# Substitutions in an antibody Fv against UPF0235 protein CMN79_00160

The surface covered by the starting antibody spanned a hydrophobic helix face, several strands, an acidic loop and a basic loop of the bacterial UPF0235 protein CMN79_00160. The heavy chain lay against the helix, the light chain reached the basic loop, and both met the acidic loop.

Target: MRGKSVYRGRAFAVRSQLLIVKISVLVKPRSQKSEVISYENDILTVKVAAIPHKQQSNKKLIRVLSDFFDVPKSRISIVGRKSRIKIVSLQTDAENIALGLKKLL

Starting Fv: VH: EVQLQQSGPELVKPGASVKISCKASGYIFDIGSNNWVKQSHGKNLEWIGLIIPVFDKTRYNQKFKGKATLTVDKSSRTAYMELLSLTSEDSAVYYCARKPVENVFMLVWGAGTTVTVSS VL: DIQMTQTTSSLSASLGDRVTISCRASQDSDDLVHWYQQKPDGTVNLLIFYPSYLQSGVPSRFSGSGSGTDYSLTISNLEQEDIATYFCQQISIDPNTFGGGTKLEIK

This is the structural model for those sequences.
């Protein structure tokens, strides 16, 4: 075990520091780069480059969120898909989410 | 489990102001929006505005700009709404509502704070 | 502003009935619509969000549907505890707006 190992730079969130955070995500298509656009009404809007296959689109969304929040892809899953709003689960501490959201200022 | 505790009923005179509170239990206060809603005559619901602690920013329904001021105290996990220059039209029940982001996705409402403006 | 119209302000039904409460937005709300139940004691609970997800702990006899401008809440197998006023809300465009409510009574 590395004493300061990281996923992309962060390793030691110990047992009681990790939480399951659920966020609402609105996915919109775009022809260019995929990116996180805004956070309004507790909904994170993400534009995803148009992908013809749904499973590939979900993998792209997870990658975008992983990079944006600095959370490993293995700790991100899409748990709600009943509407245009996706419910995404992230296993991380709340500070990672807050720091990510502050980038949208 | 997340709960919202609102301050008790207020009886106030016209022209005064009142500040009501909404304290959240749970770990994650900073990320979710803290919304305020007015219910007039036990019937009509109107969104007043919200404050997002992580952005330290507010959004108001234009109707309530100048009437309501929203603030938060992150250390006590408490959202506040101050109502200014009270009139009888401000008599209502005021609710706070927010989405906690812990292990369960849910939107929670407080029990409401009754404000009565009487001469 | 988007107006949310619940044309039925009061509805009376019998135990076991299936009821549908309608909500129409004055313009497309991007499916960003919620349904709330307000009990007679003033307690407000979220039932349905976006507009087909069922909130945790809400009985499966509640369901939501719709898109664009037309949304509905359906209660199957009506029970005594369902006596309440039901509100829709859109959160697509500021200001967030509520419908006028539909009061449900049991005969």
């Amino acid at each position: 075990m590395r004493g300061k190992s990281v996923y992309r730079g962060r390793a030691f969130a110990v047992r009681s520091q990790l939480l399951i955070v659920k966020i609402s995500v609105l996915v919109k298509p775009r022809s260019q780069k995929s990116e996180v656009i805004s956070y309004e009404n507790d909904i994170l809007t993400v534009k995803v480059a148009a992908i013809p296959h749904k499973q590939q689109s979900n993998k792209k969304l997870i990658r975008v969120l992983s990079d944006f929040f600095d959370v490993p892809k293995s700790r991100i899953s899409i748990v709600g898909r009943k509407s245009r709003i996706k419910i995404v689960s992230l296993q991380t501490d709340a500070e990672n989410i807050a720091l990510g959201l502050k980038k949208l200022l | 489990e997340v709960q919202l505790q609102q301050s008790g009923p207020e009886l106030v005179k016209p022209g005064a102001s009142v500040k009501i509170s909404c304290k959240a239990s749970g770990y994650i206060f900073d990320i979710g929006s803290n919304n305020w809603v007015k219910q007039s005559h036990g019937k009509n619901l109107e969104w007043i505005g919200l404050i997002i602690p992580v952005f330290d920013k507010t959004r108001y329904n234009q109707k309530f700009k100048g009437k309501a001021t929203l603030t938060v105290d992150k250390s006590s996990r408490t959202a506040y709404m101050e109502l200014l220059s009270l009139t009888s039209e401000d008599s209502a029940v005021y609710y706070c509502a927010r989405k906690p982001v812990e292990n369960v996705f849910m939107l929670v409402w407080g029990a409401g704070t009754t404000v009565t403006v009487s001469s | 502003d988007i107006q949310m119209t619940q044309t039925t302000s009061s509805l009376s039904a019998s135990l076991g009935d299936r009821v549908t409460i309608s909500c129409r937005a004055s313009q497309d709300s991007d499916d960003l619509v919620h349904w709330y139940q307000q009990k007679p004691d003033g307690t407000v609970n979220l039932l349905i969000f976006y507009p087909s997800y069922l909130q945790s702990g809400v009985p499966s006899r509640f369901s939501g549907s719709g898109s664009g401008t037309d949304y509905s809440l359906t209660i199957s197998n009506l029970e005594q505890e369902d006596i309440a006023t039901y509100f829709c809300q859109q959160i697509s465009i500021d200001p967030n707006t509520f419908g006028g409510g539909t009061k449900l009574e049991i005969k």

All structures and binding effects described here came from computation, not from experiment. Numbering is sequential along each chain rather than by an antibody scheme. Antibody residues are marked heavy or light, and unmarked residues belong to the target. Each candidate was built on and compared with the template, the best design up to that point.

## Candidate 1

Light Asp31→Met, light Tyr50→Glu and light Asp94→Glu came first. The aspartates only grazed Arg84 and Asn41, respectively, whereas the tyrosine hydrogen-bonded to Ser24 and Ser83 and lay against Ile43, Ile85 and Ile87.

Carrying these substitutions, the Fv was predicted to bind far more weakly than the template. No reliable pose emerged, though a carboxylate among isoleucines was a plausible liability.

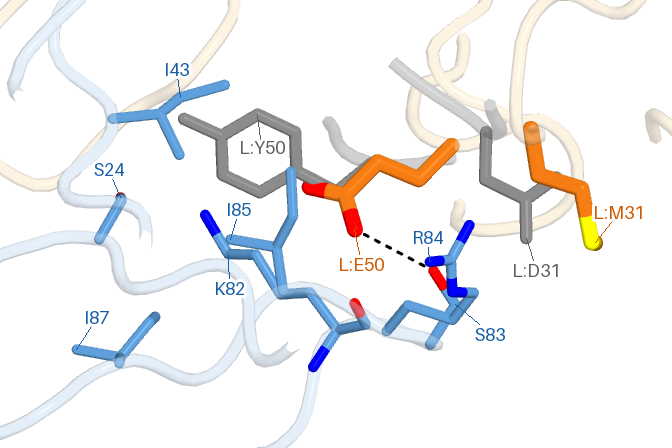
Light Tyr50→Glu and light Asp31→Met near Ser24, Arg84 and Ile85, with old side chains gray, new ones orange and target residues blue. These views use one predicted model apiece and draw its polar contacts as dashes; the text goes by what most predictions agree on, which may be fewer bonds.

## Candidate 2

This candidate combined heavy Ile31→Ser, heavy Ser33→Asn and light Asn96→Ser. The isoleucine rested on Ile97 and Ala98, with a backbone bond to Tyr39. The serine hydrogen-bonded to Asp42, and the asparagine to Asn41.

The predicted binding outlook was negative. Heavy Asn33 still bonded to Asp42, but neither new serine held a steady contact, probably being too short.

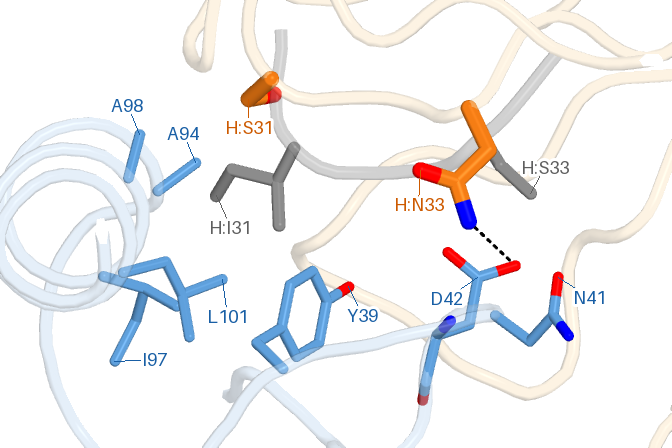
Heavy Ile31→Ser and heavy Ser33→Asn near Tyr39, Asp42, Ile97 and Ala98.

## Candidate 3

Light Asp30→Asn accompanied light Tyr53→Lys. The aspartate formed a salt bridge with Arg84. The tyrosine hydrogen-bonded to the backbone of Gly80, Arg81, Lys82 and Ile85, and leaned on Ile87.

For predicted binding, the pair was a large step backward, with no dependable pose. Removing a negative charge and adding a positive one beside the basic loop may have been responsible.

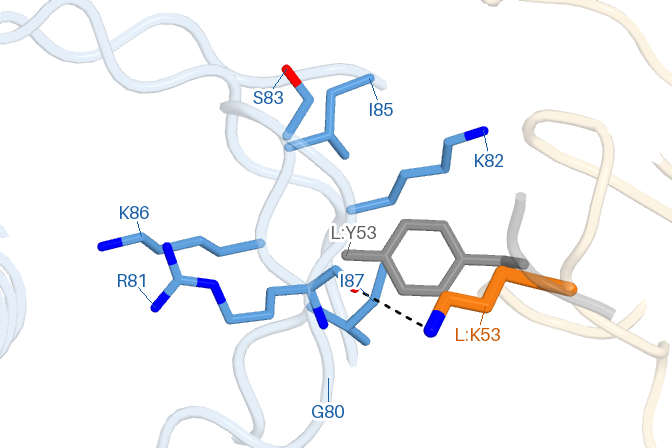
Light Tyr53→Lys near Gly80, Arg81, Lys82 and Ile85.

## Candidate 4

Heavy Ser33→Asp and light Asp94→Tyr both lay at the acidic loop. The serine bonded to Asp42, while the aspartate hardly reached Asn41.

The pair was expected to raise affinity, and became the template. Heavy Asp33 hydrogen-bonded to the backbone of Asn41 and Asp42, despite the latter's like charge. Light Tyr94 lay against Asn41 and bonded to its backbone and to Glu40, though heavy Arg59 lost its bond to Asn41. Replacing a barely engaged acid with a long hydrogen-bond donor plausibly helped, but neither substitution was tested alone.

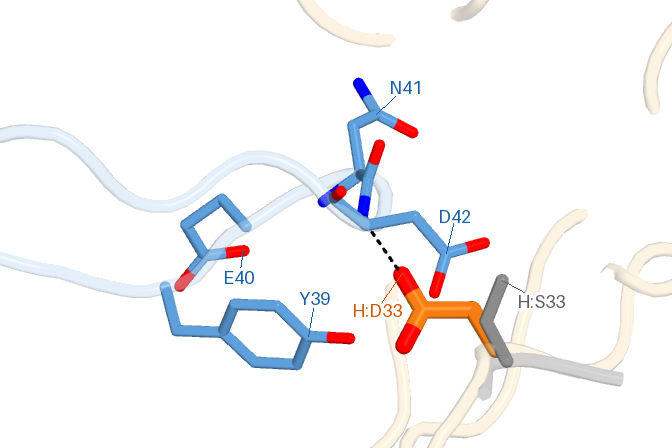
Heavy Ser33→Asp beside Tyr39, Glu40, Asn41 and Asp42.

## Candidate 5

Next came light Asp30→Phe, light Tyr53→Trp and light Tyr94→Phe. The old residues held the Arg84 salt bridge, the bonds to the basic loop's backbone, and the bonds to Glu40 and Asn41, respectively.

With these rings, the modelled interaction was weaker than the template's. All three still lay against the target, but their polar bonds were gone, suggesting that aromatic bulk alone was insufficient.

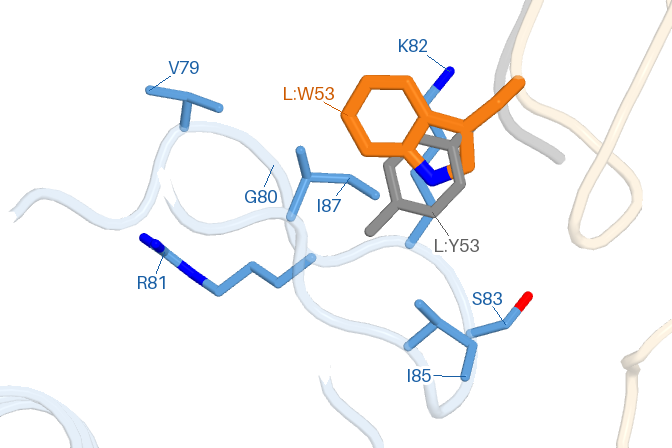
Light Tyr53→Trp near Gly80, Lys82 and Ile87.

## Candidate 6

Heavy Lys99→Gln was paired with light Tyr53→Arg. The lysine touched Asp42 and bonded to the Lys22 backbone, while the tyrosine engaged the basic loop.

The computed outlook for binding was strongly negative, and the pose was uncertain. As in candidate 3, a cation faced Arg81 and Lys82, so repulsion was a reasonable suspect.

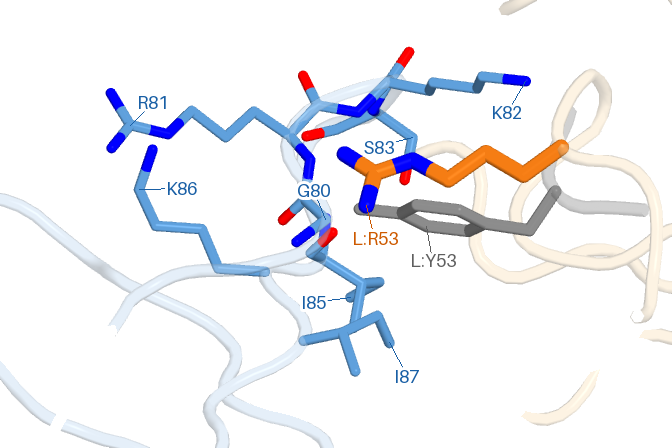
Light Tyr53→Arg laid onto the template's pose, near Gly80, Arg81 and Lys82.

## Candidate 7

The substitutions were heavy Ile31→Leu, heavy Lys99→Arg and heavy Val101→Tyr. The isoleucine contacted Ile97 and Ala98, the lysine Lys22 and Asp42, and the valine Val21.

In terms of predicted binding, this was an improvement, and all three entered the template. Heavy Leu31 additionally reached Ala94. Heavy Tyr101 kept the Val21 contact and paired its backbone with that of Lys22, while heavy Arg99 only brushed Asp42. Nearby, heavy Val54 gained Tyr39 and heavy Val104 gained Lys22 and Ile23, although heavy Phe105 left Lys22. Fuller coverage of the helix and strand may explain the shared gain.

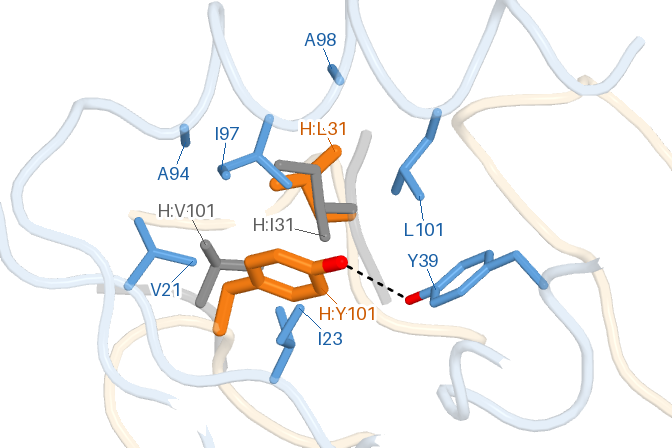
Heavy Ile31→Leu and heavy Val101→Tyr near Val21, Ala94, Ile97 and Ala98.

## Candidate 8

Heavy Ile28→Tyr came with heavy Val104→Asp. The isoleucine by now had no steady partner, but the valine sat against Lys22, Ile23 and Ile87.

These substitutions were expected to lower affinity sharply. Without a trustworthy pose, I could only suspect the cost of burying a charge against the isoleucines.

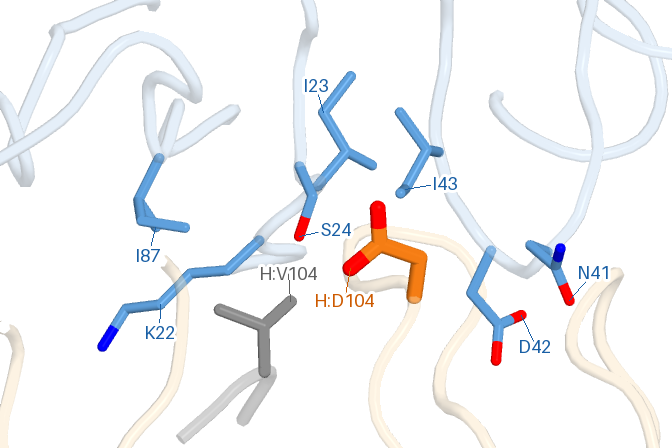
Heavy Val104→Asp laid onto the template's pose, near Lys22, Ile23 and Ile87.

## Candidate 9

This candidate joined heavy Lys57→Gly, light Tyr50→Leu and light Ile91→Leu. The lysine skimmed Leu105, and the tyrosine spanned Ser24 and the isoleucine cluster. Light Ile91 touched Ile43 and Asn41, bonding to the latter through its backbone.

The resulting Fv was predicted to bind much more weakly, and no convincing pose was found. Leucine at light 50 kept hydrophobicity but perhaps lacked the ring's reach and hydroxyl.

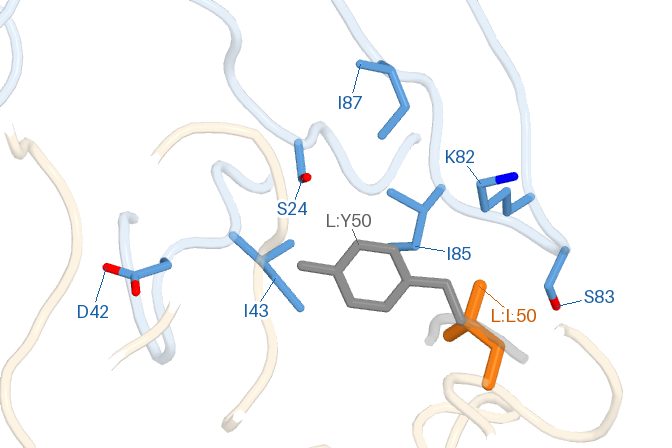
Light Tyr50→Leu near Ser24, Ile43, Ile85 and Ile87.

## Candidate 10

Heavy Arg59→Lys, light Ile91→Thr and light Tyr94→Met all faced the acidic loop. The arginine paired with Glu40, the isoleucine contacted Asn41 and Ile43, and the tyrosine bonded to Glu40 and Asn41.

The predicted outlook was markedly negative. The salt bridge survived, but light Thr91 kept only its backbone bond and light Met94 scarcely touched the loop. The pose shifted and helix contacts thinned, suggesting that this loop helped position the whole Fv.

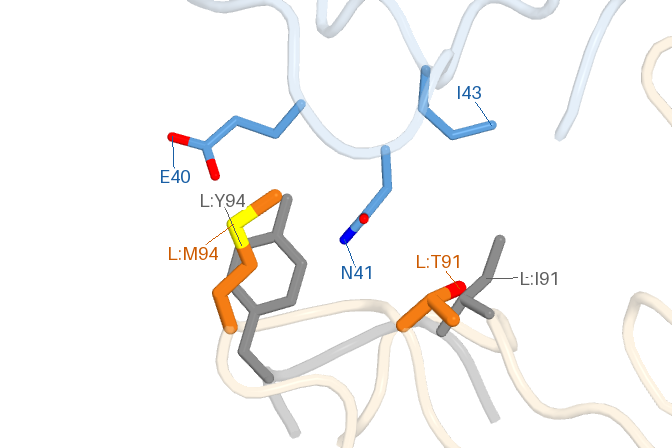
Light Tyr94→Met and light Ile91→Thr beside Glu40, Asn41 and Ile43.

## Candidate 11

Here the substitutions were heavy Asp33→Ile, light Tyr50→Gln and light Tyr94→Arg. The old residues bonded to Asp42, to Ser24 and Ser83, and to Glu40 and Asn41, respectively.

Modelled binding took a large step backward. Heavy Ile33 touched the loop without hydrogen bonds, and light Arg94 paired with Glu40 but left Asn41. Light Gln50 kept its hydrogen bonds yet lost Ile43 and Ile87, hinting that the ring's packing mattered.

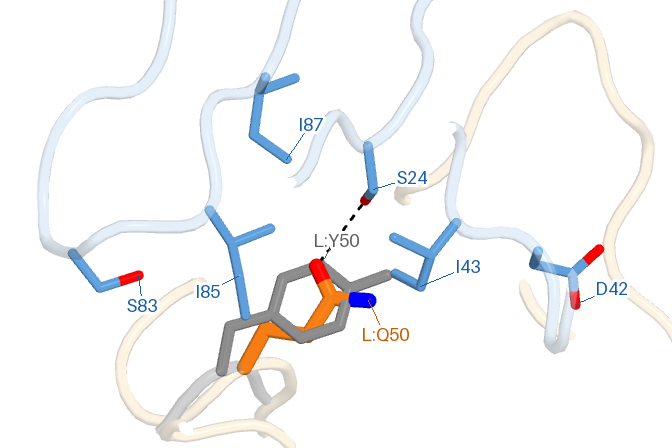
Light Tyr50→Gln near Ser24, Ile43, Ser83 and Ile87.

## Candidate 12

Heavy Leu50→Asn and heavy Phe105→Leu accompanied light Tyr50→Thr. The leucine grazed Asn41, the phenylalanine rested on Ile87, and the tyrosine covered Ser24 and the isoleucine cluster.

The set was expected to lower affinity. Both heavy positions kept their contacts, but light Thr50 barely reached Ile85. New heavy-chain bonds to Lys22 and Asp42 may have partly cushioned that loss.

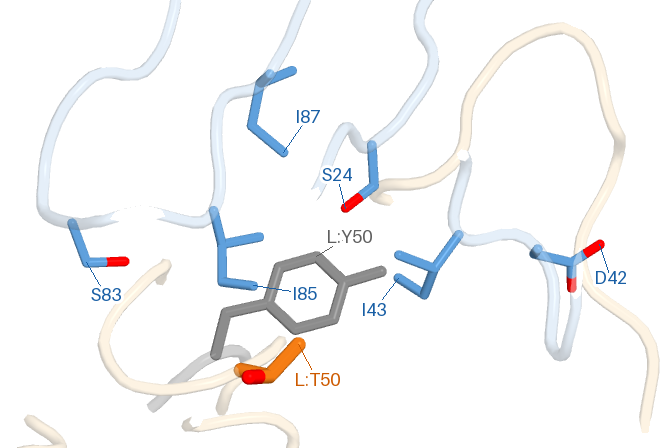
Light Tyr50→Thr near Ser24, Ile43, Ile85 and Ile87.

## Candidate 13

This candidate carried heavy Phe55→Ala, light Asp30→Gly and light Asn96→Leu. The phenylalanine lay on Tyr39, Leu101 and Leu105, the aspartate paired with Lys28 and Arg84, and the asparagine bonded to Asn41.

Its computed interaction was far weaker than the template's, with no settled pose. Each substitution removed an interacting group, so the loss could not be assigned to one.

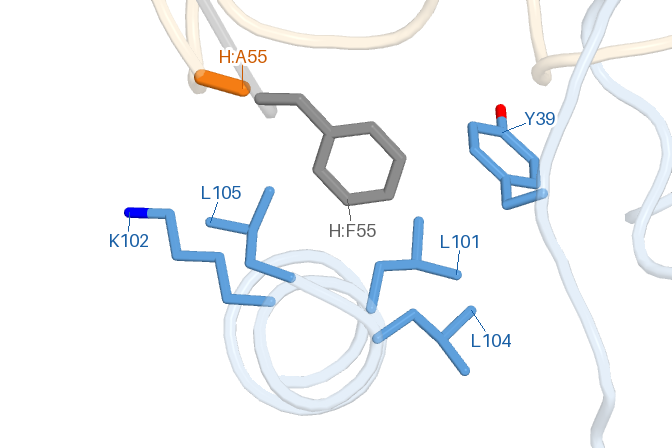
Heavy Phe55→Ala laid onto the template's pose, near Tyr39, Leu101 and Leu105.

## Candidate 14

Heavy Val54→Leu joined light Asp31→Gly and light Tyr94→Asp. The valine nestled among Tyr39, Ala98, Leu101 and Lys102. The aspartate now formed a salt bridge with Arg84, and the tyrosine held Glu40 and Asn41.

The outlook for predicted binding was strongly negative, and the pose was unreliable. Returning an acid beside Glu40 may have compounded the removal of a salt bridge and crowding at the helix.

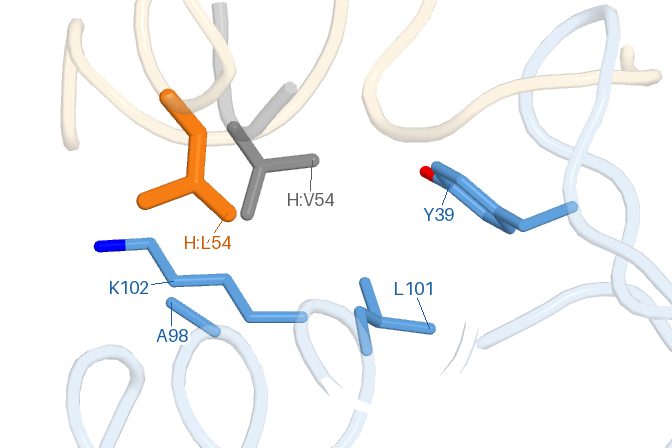
Heavy Val54→Leu laid onto the template's pose, near Tyr39, Ala98, Leu101 and Lys102.

## Candidate 15

Heavy Arg59→Val, heavy Phe105→Trp and light Tyr94→Arg were combined. The original arginine paired with Glu40, the phenylalanine touched Ile87, and the tyrosine bonded to Glu40 and Asn41.

For computed binding, this was a major setback. Heavy Val59 hardly touched Glu40, which paired with light Arg94 instead. Heavy Trp105 contacted Lys22, Ile23 and Ser24, perhaps displacing heavy Tyr101 and heavy Val104, which lost strand contacts. Again, a salt bridge at light 94 seemed a poor replacement for tyrosine.

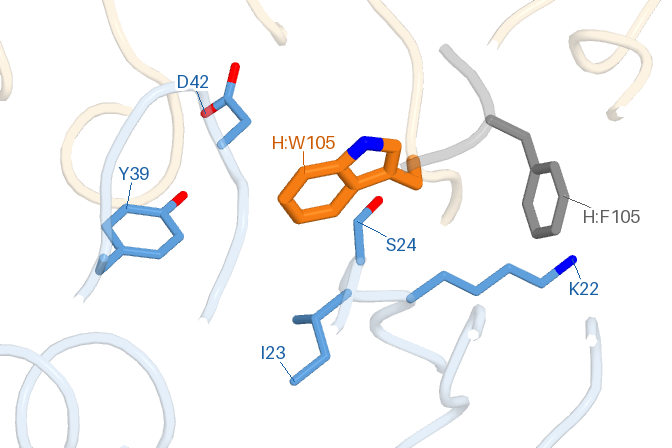
Heavy Phe105→Trp near Lys22, Ile23 and Ser24, with the old binder laid onto the new pose.

## Candidate 16

The substitutions were heavy Gly32→Leu, heavy Phe105→Pro and light Tyr94→Leu. The glycine lay just within reach of Asp42, the phenylalanine on Ile87, and the tyrosine on Glu40 and Asn41.

They were expected to reduce affinity greatly. No credible pose explained why, although leucine lacks tyrosine's hydroxyl, and replacing glycine or introducing proline can distort a loop.

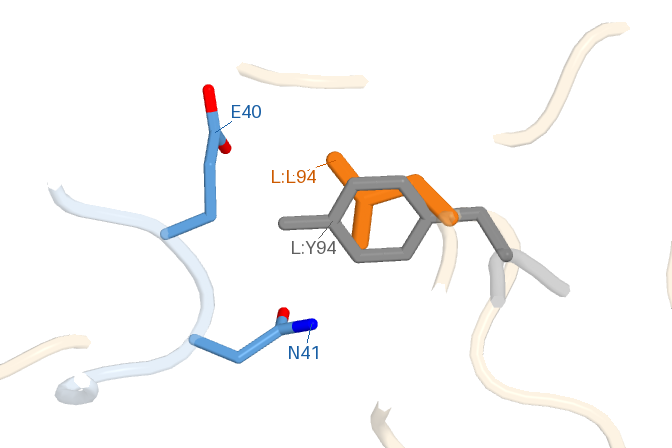
Light Tyr94→Leu beside Glu40 and Asn41.

## Candidate 17

Heavy Val54→Leu was paired with heavy Val104→Gly. The first valine fitted between Tyr39 and the helix, and the second against Lys22, Ile23 and Ile87.

Carrying both, the Fv was predicted to bind far more weakly, again without a reliable pose. Leucine may have overfilled one site while glycine emptied the other.

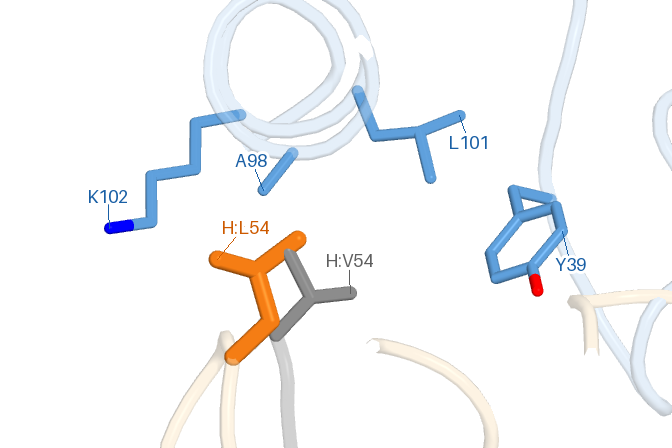
Heavy Val54→Leu laid onto the template's pose, beside Tyr39, Ala98, Leu101 and Lys102.

## What the target wants from a binder

Candidate 7 was the best design, with a confidently modelled interface and far better predicted binding than the start. It carried heavy Ile31→Leu, heavy Ser33→Asp, heavy Lys99→Arg, heavy Val101→Tyr and light Asp94→Tyr.

Final Fv: VH: EVQLQQSGPELVKPGASVKISCKASGYIFDLGDNNWVKQSHGKNLEWIGLIIPVFDKTRYNQKFKGKATLTVDKSSRTAYMELLSLTSEDSAVYYCARRPYENVFMLVWGAGTTVTVSS VL: DIQMTQTTSSLSASLGDRVTISCRASQDSDDLVHWYQQKPDGTVNLLIFYPSYLQSGVPSRFSGSGSGTDYSLTISNLEQEDIATYFCQQISIYPNTFGGGTKLEIK

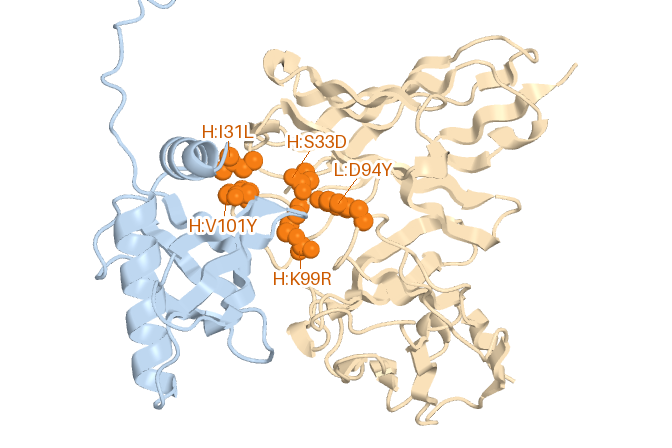
The final complex, with the target pale blue, the binder pale orange and side chains that differ from the start as orange spheres.

Substitutions always came in groups, so preferences at single positions remained inferences. The predictions favored fitted hydrophobic side chains on the helix and strands: heavy Leu31, Val54 and Phe55 over the Ala94 to Leu105 stretch, and heavy Tyr101, Val104 and Phe105 over Val21 to Ile23 and Ile87.

They also favored tyrosine where packing and hydrogen bonding coincided: light 50 at Ser24 and the isoleucine cluster, light 53 at the basic loop's backbone, and light 94 at Glu40 and Asn41. Light Asp30 and Asp31 complemented Arg84, while heavy Asp33, heavy Arg59, light Ile91 and light Asn96 held the acidic loop.

The predictions argued against replacing those three light-chain tyrosines, placing cations at light 53, burying acids among the isoleucines, enlarging heavy Val54, or trimming hydrophobic anchors to serine, alanine or glycine.